# Nanobody substitutions against a Terrabacteria virulence factor domain-containing protein

Target sequence: MASYQVMYWKHIPSQVKAWDGEAEAKRMLPDYFQAAIDAYAMKDGSTDMDAYLEGWRWGPVEERAGGPQEVVGSLVEELTAANPRSRLLDPKPE

Starting nanobody: QVQLQESGGGLVQAGGSLRLSCTTSGFTRDILGISWFRQAPGEEREFVGAILVYLGGTDYADSVKGRFTISRDNAKNTFYLQMNSLKTEDTAVYYCAKLDLDQAGDGGRGTDYWGQGTQVTVSS

Structure prediction before any mutation:
């Protein structure tokens, strides 16, 4: 069993980490996630340093079977599948 | 694991300039920015300025605004602090600290780890 968290900027995931005791693994999502974060920050005016940094948060701690490396790999696959490039980079009216 | 190393300190006369370097041991996508701090003997550490990697934004303490500039050399994983119009009150040990995603998610600005720093001494 490993514990894990997903890092977000507002609603957009950016990285995952997992740990089991002192063993730890981290994995960045594909580069287009960061591109989406930047595009969203520019669009909603969160471009000054304080506003941008306030957007980062860890999601809840959860657990999953497997070691840390296996867990971060499956999380990256799941988050990438749920958030294809076109979905993140295609702005929608509010 | 990213490591930071400060260099470029020295002795300079008031009104002079110095450029400090903060070199990463490797480039990673999880580094959000670099902050510069300084500490004079018997004083608390003081924020000097910061730069964000992805958006390129900068921020400076009022005491150095207009005199100090932070920049980045993408080709060398190096951040610079250009210090112009130096004053004797700028004498301090200067430190760089990284801000990574772990620290940002915890609300921090990357202040838990400090290297040895680099001494800047400004003489009149």
């Amino acid at each position: 069993m490993a514990s894990y968290q997903v890092m977000y900027w507002k609603h957009i995931p950016s990285q995952v980490k997992a740990w089991d005791g002192e063993a730890e693994a981290k994995r960045m999502l594909p580069d287009y996630f960061q591109a989406a974060i930047d595009a969203y920050a520019m669009k909603d005016g969160s471009t000054d340093m304080d506003a941008y940094l306030e957007g980062w948060r860890w999601g809840p701690v959860e657990e999953r079977a497997g070691g840390p490396q296996e867990v971060v790999g499956s999380l990256v696959e799941e988050l990438t599948a749920a958030n294809p490039r076109s979905r993140l980079l295609d702005p929608k009216p509010e | 694991q990213v490591q930071l190393q400060e260099s470029g300190g020295g002795l300079v006369q008031a009104g002079g300039s110095l450029r400090l370097s903060c070199t990463t041991s490797g480039f990673t996508r999880d580094i959000l920015g670099i902050s510069w701090f300084r500490q004079a003997p018997g004083e608390e550490r003081e924020f000097v300025g910061a730069i964000l990697v992805y958006l390129g934004g900068t921020d400076y303490a009022d005491s150095v605004k207009g005199r100090f500039t932070i920049s980045r050399d993408n080709a060398k994983n190096t951040f610079y602090l250009q210090m112009n119009s130096l004053k004797t009150e700028d004498t301090a040990v200067y430190y760089c600290a990284k801000l990574d995603l772990d620290q940002a998610g915890d609300g921090g600005r990357g202040t838990d780890y400090w290297g040895q720093g680099t001494q800047v001494t400004v003489s009149s």

The site combined target helices bearing Gln34, Asp38, Met49, Tyr52 and Leu53 with strands bearing Met7, Gln15, Lys26, Trp56 and Trp58. Numbering is sequential along each chain, and residues belong to the binder unless called the target's.

All structures and binding outcomes were computer predictions, not measurements. Each design was made from, and compared with, the best so far, called the template.

## Tyr54 to His, Gly105 to Ala

Tyr54 in CDR2 rested on target Gln34, while Gly105 in CDR3 grazed the strands. For this binder, the pair was predicted to be binding-neutral. His54 added target Asp38 and Ala105 met target Met7, but neither substitution was kept.

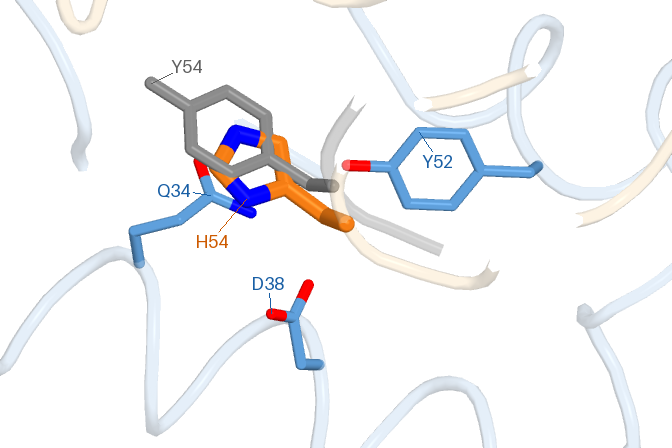
Tyr54 to His near target Gln34 and Asp38, with the old side chain gray, the new orange and target residues blue. Throughout, dashed lines are the polar contacts of just the one model drawn; some don't hold up in repeat predictions, and the text doesn't count them.

## Tyr54 to Pro, Arg109 to Tyr

Tyr54 touched target Gln34, and Arg109 in CDR3 formed a salt bridge with target Asp50. The binder carrying both substitutions underperformed the template in predicted binding. It could not be placed reliably, so contacts offered no explanation.

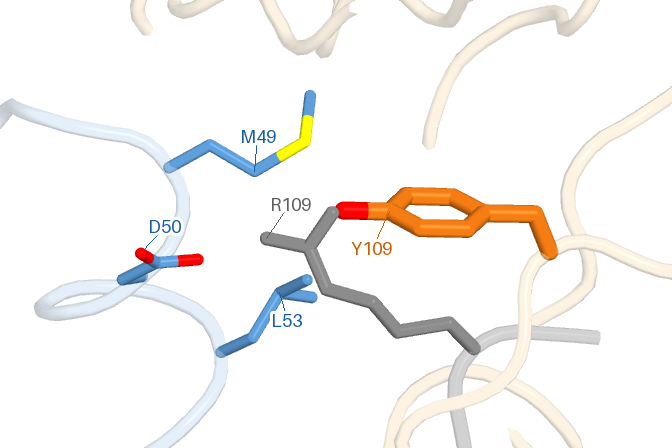
Arg109 to Tyr near target Met49, Asp50 and Leu53.

## Arg29 to Glu, Gly105 to Trp, Arg109 to Leu

Arg29 in CDR1 paired with target Asp31 and Arg109 with target Asp50, while Gly105 skimmed the strands. This design was modelled as probably looser than the template. Its pose was uncertain, though lost charge pairing or tryptophan's bulk may have contributed.

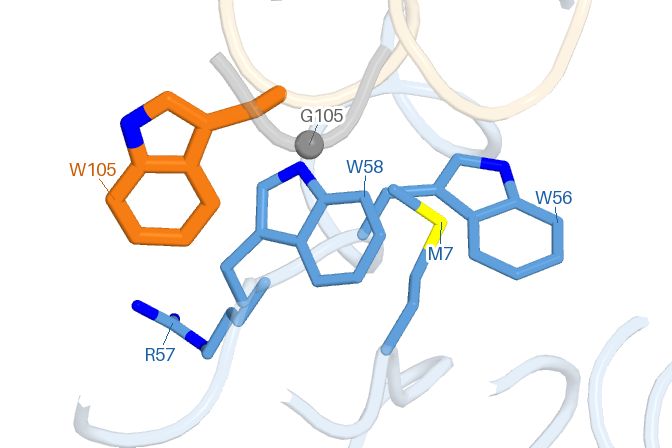
Gly105 to Trp near target Met7, Trp56 and Trp58.

## Tyr54 to His, Gly57 to Thr, Gly105 to Ala

Tyr54 lay against target Gln34, Gly57 in CDR2 brushed target Met49, and Gly105 made little contact. In the model, these substitutions seemed to favor complex formation, and the design became the template.

His54 retained target Gln34 and Ala105 met target Met7. Thr57 hydrogen-bonded to the backbone of target Thr47 and touched target Asp48 and Met49. Only threonine distinguished this design from the first, so its contacts probably supplied the gain in this background.

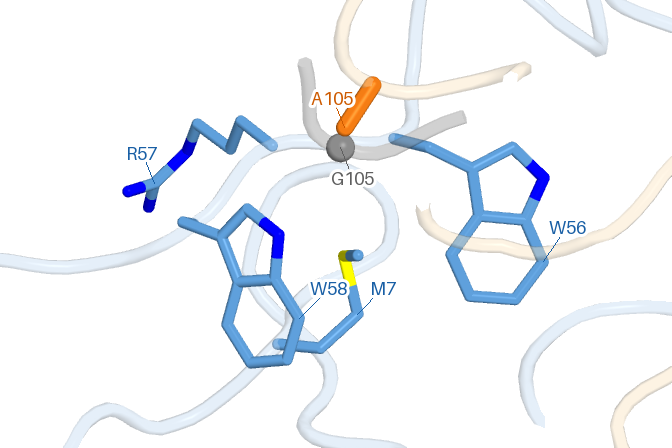
Gly105 to Ala near target Met7, Trp56 and Trp58.

## Asp30 to Asn, Ile34 to Leu, Asp100 to Glu

Asp30 in CDR1 grazed target Gln15 and Met28; Ile34 and Asp100 had no stable contacts. The variant was predicted to bind no differently and was set aside. Asn30 only brushed target Met28, suggesting these conservative changes were too peripheral to matter.

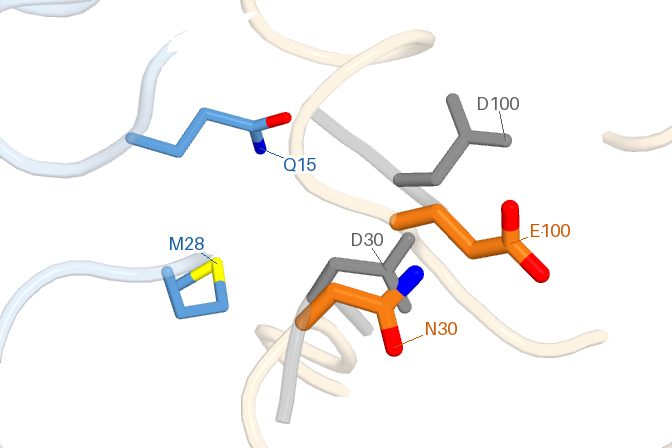
Asp30 to Asn and Asp100 to Glu, with target Gln15 and Met28.

## Asp59 to Phe, Arg109 to Phe

Both original residues touched target Met49. Asp59 sat near the like-charged target Asp50, with which Arg109 paired. The phenylalanines weakened predicted binding. No dependable pose emerged, but losing the salt bridge may have outweighed any relief from repulsion.

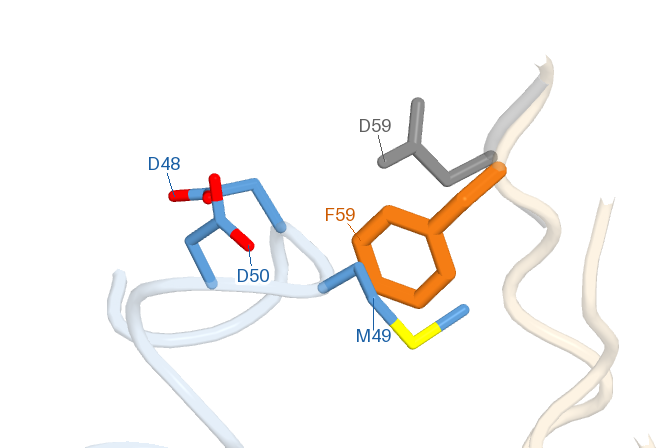
Asp59 to Phe, overlaid on the template's pose, near target Met49 and Asp50.

## Leu101 to Ala

Leu101 in CDR3 contacted target Gln15, Met28 and Trp56. Alanine helped predicted binding and was carried forward. It retained only target Trp56, but His54 gained target Asp38, Asp102 hydrogen-bonded to target Trp58, and Ala104 reached target Leu53. Removing the branched side chain may have let the loops settle.

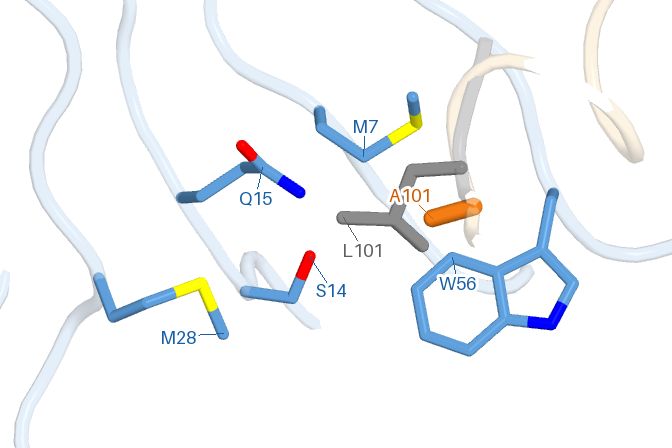
Leu101 to Ala near target Gln15, Met28 and Trp56.

## His54 to Leu

His54 lay against target Gln34 and Asp38. The leucine design matched the template in computed binding and was not adopted. Leu54 contacted target Asp38 and Tyr52 while Leu55 lost both, apparently an even trade.

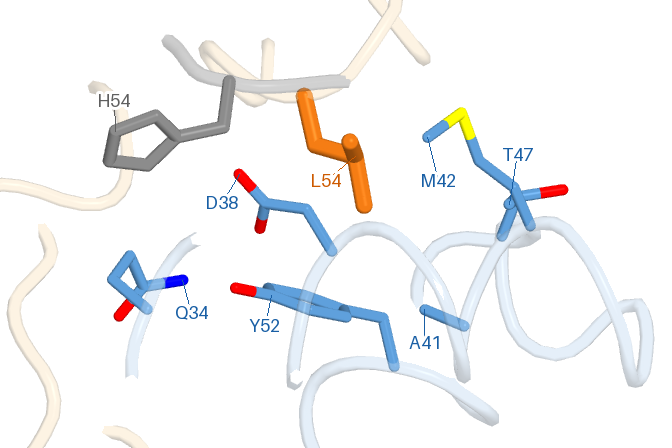
His54 to Leu near target Gln34, Asp38 and Tyr52.

## Ala101 to Tyr, Asp102 to Phe

Ala101 touched target Trp56, while Asp102 formed a salt bridge with target Lys26 and a hydrogen bond with target Trp58. The prediction flagged this pair as probably looser. Both rings reached target Met7, and Tyr101 hydrogen-bonded to target Gln34, perhaps too little to replace aspartate's polar bonds.

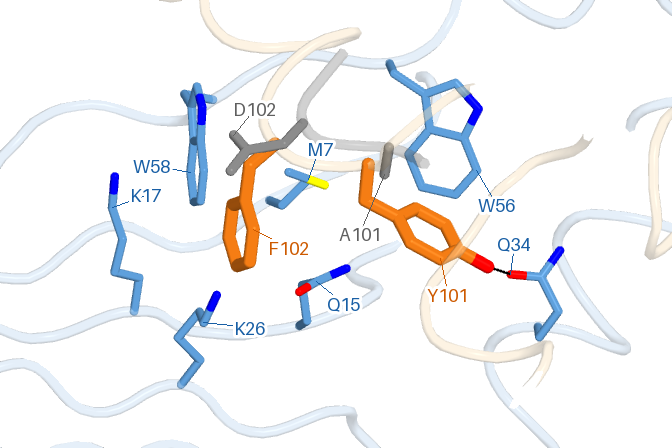
Ala101 to Tyr and Asp102 to Phe near target Met7, Lys26 and Gln34.

## Ala101 to Glu, Asp102 to Tyr, Arg109 to Val

Ala101 rested on target Trp56; Asp102 and Arg109 paired with target Lys26 and Asp50, respectively. Together the substitutions seemed to disfavor the modelled complex. Glu101 and Tyr102 hydrogen-bonded to target Gln15, but Val109 lost contact. The two missing salt bridges were a plausible cause.

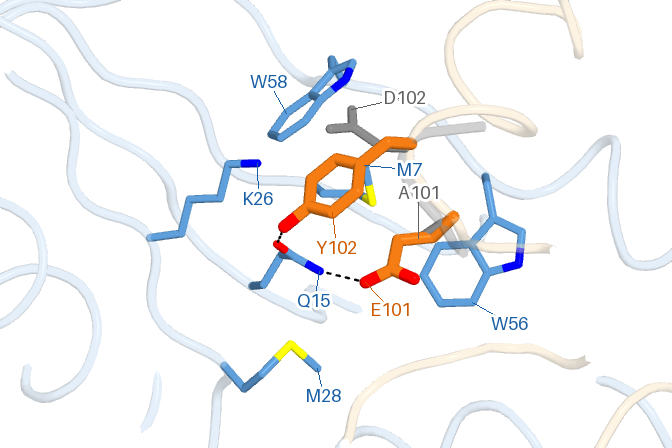
Ala101 to Glu and Asp102 to Tyr near target Gln15 and Lys26.

## Leu55 to Tyr, Ala105 to Gln

Leu55 in CDR2 nestled among target Asp38, Met42, Thr47 and Tyr52, and Ala105 touched target Met7 and Arg57. This variant was predicted to bind worse. Tyr55 kept only target Met42, suggesting a poor fit for the ring. Gln105 also lost target Met7, though it hydrogen-bonded to the backbone of target Trp58.

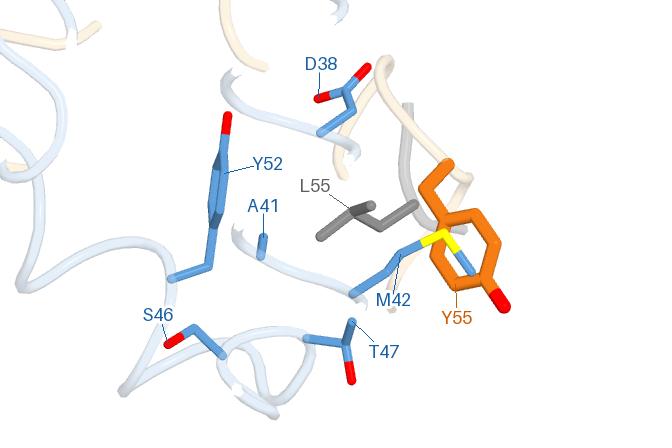
Leu55 to Tyr near target Asp38, Met42 and Tyr52.

## Asp102 to Trp, Ala104 to Leu

Asp102 bonded with target Lys26 and Trp58, and Ala104 touched target Leu53 and Trp56. The substitutions weakened computed binding. Trp102 spread across the strands and Leu104 kept alanine's partners, but the salt bridges from positions 102 and 109 disappeared. Extra packing again seemed a poor exchange for charge pairing.

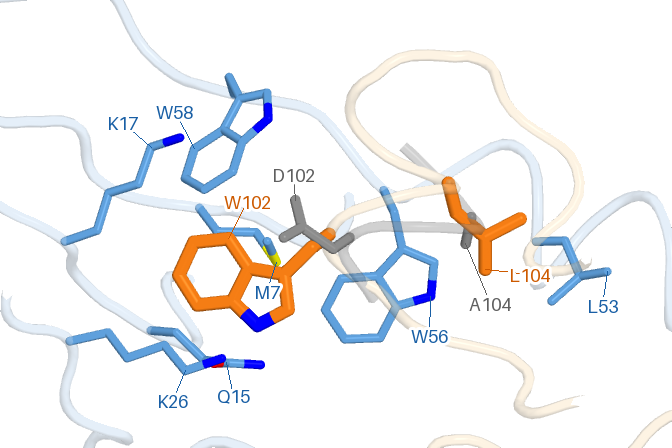
Asp102 to Trp and Ala104 to Leu near target Lys26, Leu53 and Trp56.

## Asp30 to Gln, Gly33 to Lys

In CDR1, Asp30 touched target Met28 and Gly33 had no stable partner. The pair helped predicted binding and entered the template. Gln30 hydrogen-bonded to target Gln15, Lys33 and Ala50 met target Met49, and Leu32 gained target Leu53. The longer side chains probably extended the loop's reach, although neither was tested alone.

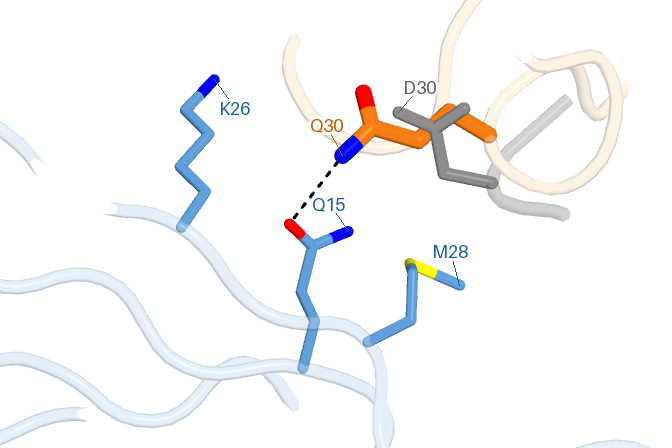
Asp30 to Gln near target Gln15 and Met28.

## His54 to Tyr, Thr57 to Arg

His54 touched target Gln34, and Thr57 bonded to the backbone of target Thr47. This design matched the template in predicted binding and was not kept. Tyr54 retained histidine's contact, Arg57 lost the hydrogen bond, and Leu55 gained target Ala41. Threonine's bond thus appeared dispensable here.

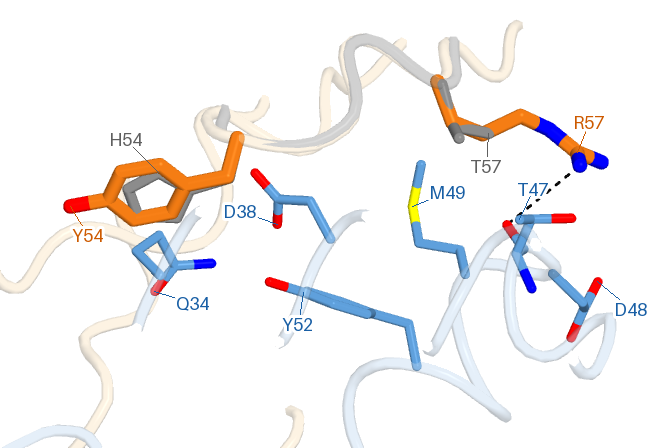
His54 to Tyr and Thr57 to Arg near target Gln34 and Thr47.

## Ala101 to Lys, Asp106 to Ser

Ala101 contacted target Met7 and Trp56, while Asp106 grazed target Trp58. Modelled as probably tighter, this design became the template. Lys101 preserved the packing and hydrogen-bonded to target Ser14 and Gln34; Ser106 stayed marginal. Lysine's flexible stem and polar tip plausibly suited this mixed surface, though removing aspartate's charge could also have helped.

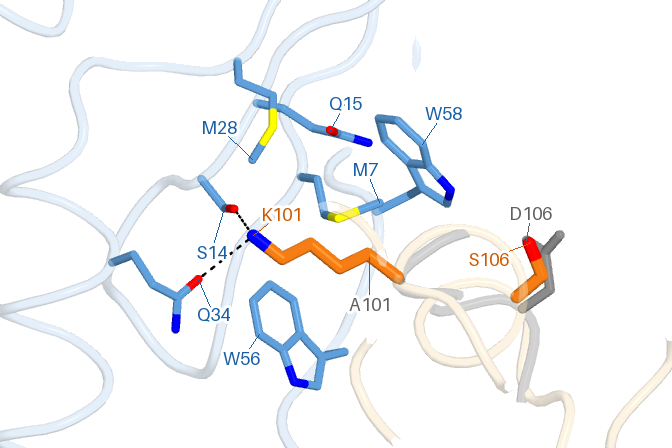
Ala101 to Lys and Asp106 to Ser near target Ser14, Gln34 and Trp58.

## Arg29 to Leu, Lys101 to Tyr, Ala104 to Val

Arg29 paired with target Asp31, Lys101 bonded to target Ser14 and Gln34, and Ala104 touched target Trp56. Relative to the template, the substitutions were predicted to disfavor complex formation. Val104 added target Leu53, but the bonds to target Asp31 and Ser14 vanished, which may have cost more.

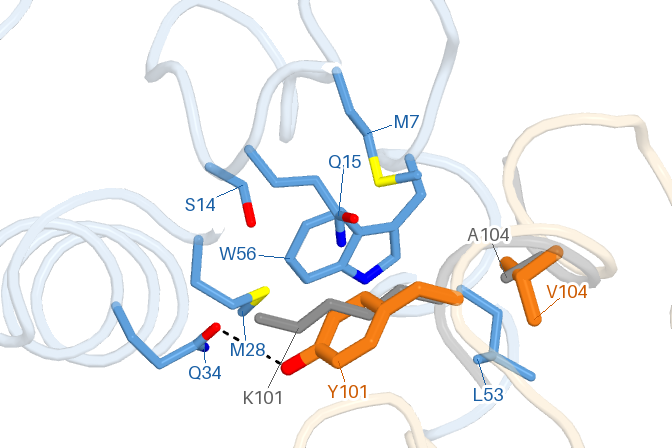
Lys101 to Tyr and Ala104 to Val near target Ser14, Gln34 and Leu53.

## Gln103 to Arg

Gln103 in CDR3 had no lasting target contact. The variant was computed to bind no differently, and the template stood. Arginine likewise found no partner, which probably explained the tolerance.

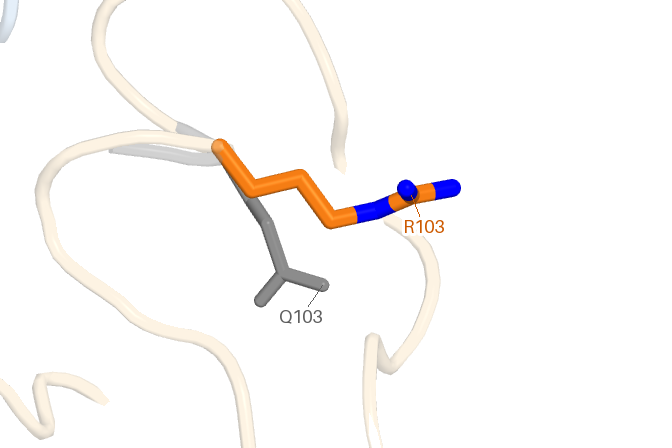
Gln103 to Arg, with no target residue near enough to draw.

## Gln30 to Asp, Ala105 to Gly

Gln30 hydrogen-bonded to target Gln15, and Ala105 sat against target Met7, Trp56, Arg57 and Trp58. These reversions weakened predicted binding. Both restored residues merely skimmed the target, suggesting that the amide's bond, the methyl's packing or both had mattered.

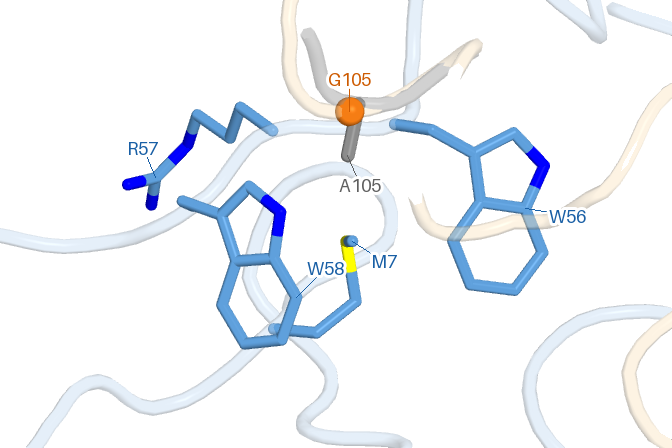
Ala105 to Gly near target Met7, Trp56, Arg57 and Trp58.

## The final design and what the target favored

Best design: QVQLQESGGGLVQAGGSLRLSCTTSGFTRQILKISWFRQAPGEEREFVGAILVHLGTTDYADSVKGRFTISRDNAKNTFYLQMNSLKTEDTAVYYCAKLDKDQAASGGRGTDYWGQGTQVTVSS

It carried Asp30 to Gln, Gly33 to Lys, Tyr54 to His, Gly57 to Thr, Leu101 to Lys, Gly105 to Ala and Asp106 to Ser. Its predicted binding was far better than the starting nanobody's, with a confidently modelled interface.

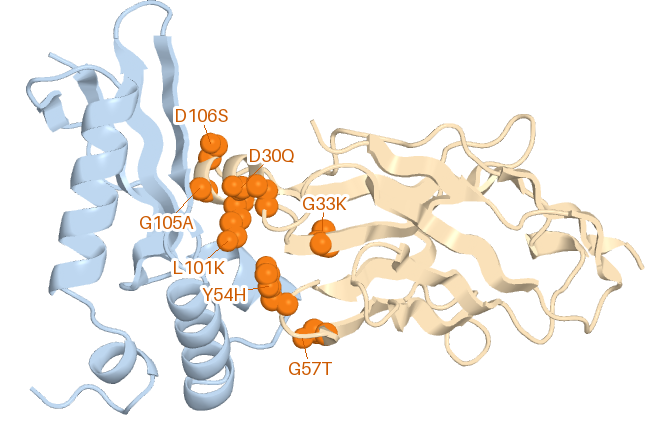
The final complex, with the target pale blue, the binder pale orange and substituted side chains as orange spheres.

The predictions favored aliphatic packing from Leu32, Leu52, Leu55, Leu99 and Lys33 around target Met49, Tyr52 and Leu53, with alanines at 104 and 105 against target Trp56. Around this core they favored hydrogen bonds from Gln30, Lys101 and, less strictly, Thr57, plus salt bridges from Arg29 to target Asp31 and Asp102 to target Lys26. Position 54 tolerated histidine, tyrosine or leucine.

They disfavored designs with aromatics at 55 or 102, bulky residues at 105, or replacements for Arg29 or Arg109, although Arg109 had no steady contact in the final model. Each of these cautions came from combined substitutions, so individual blame remained uncertain.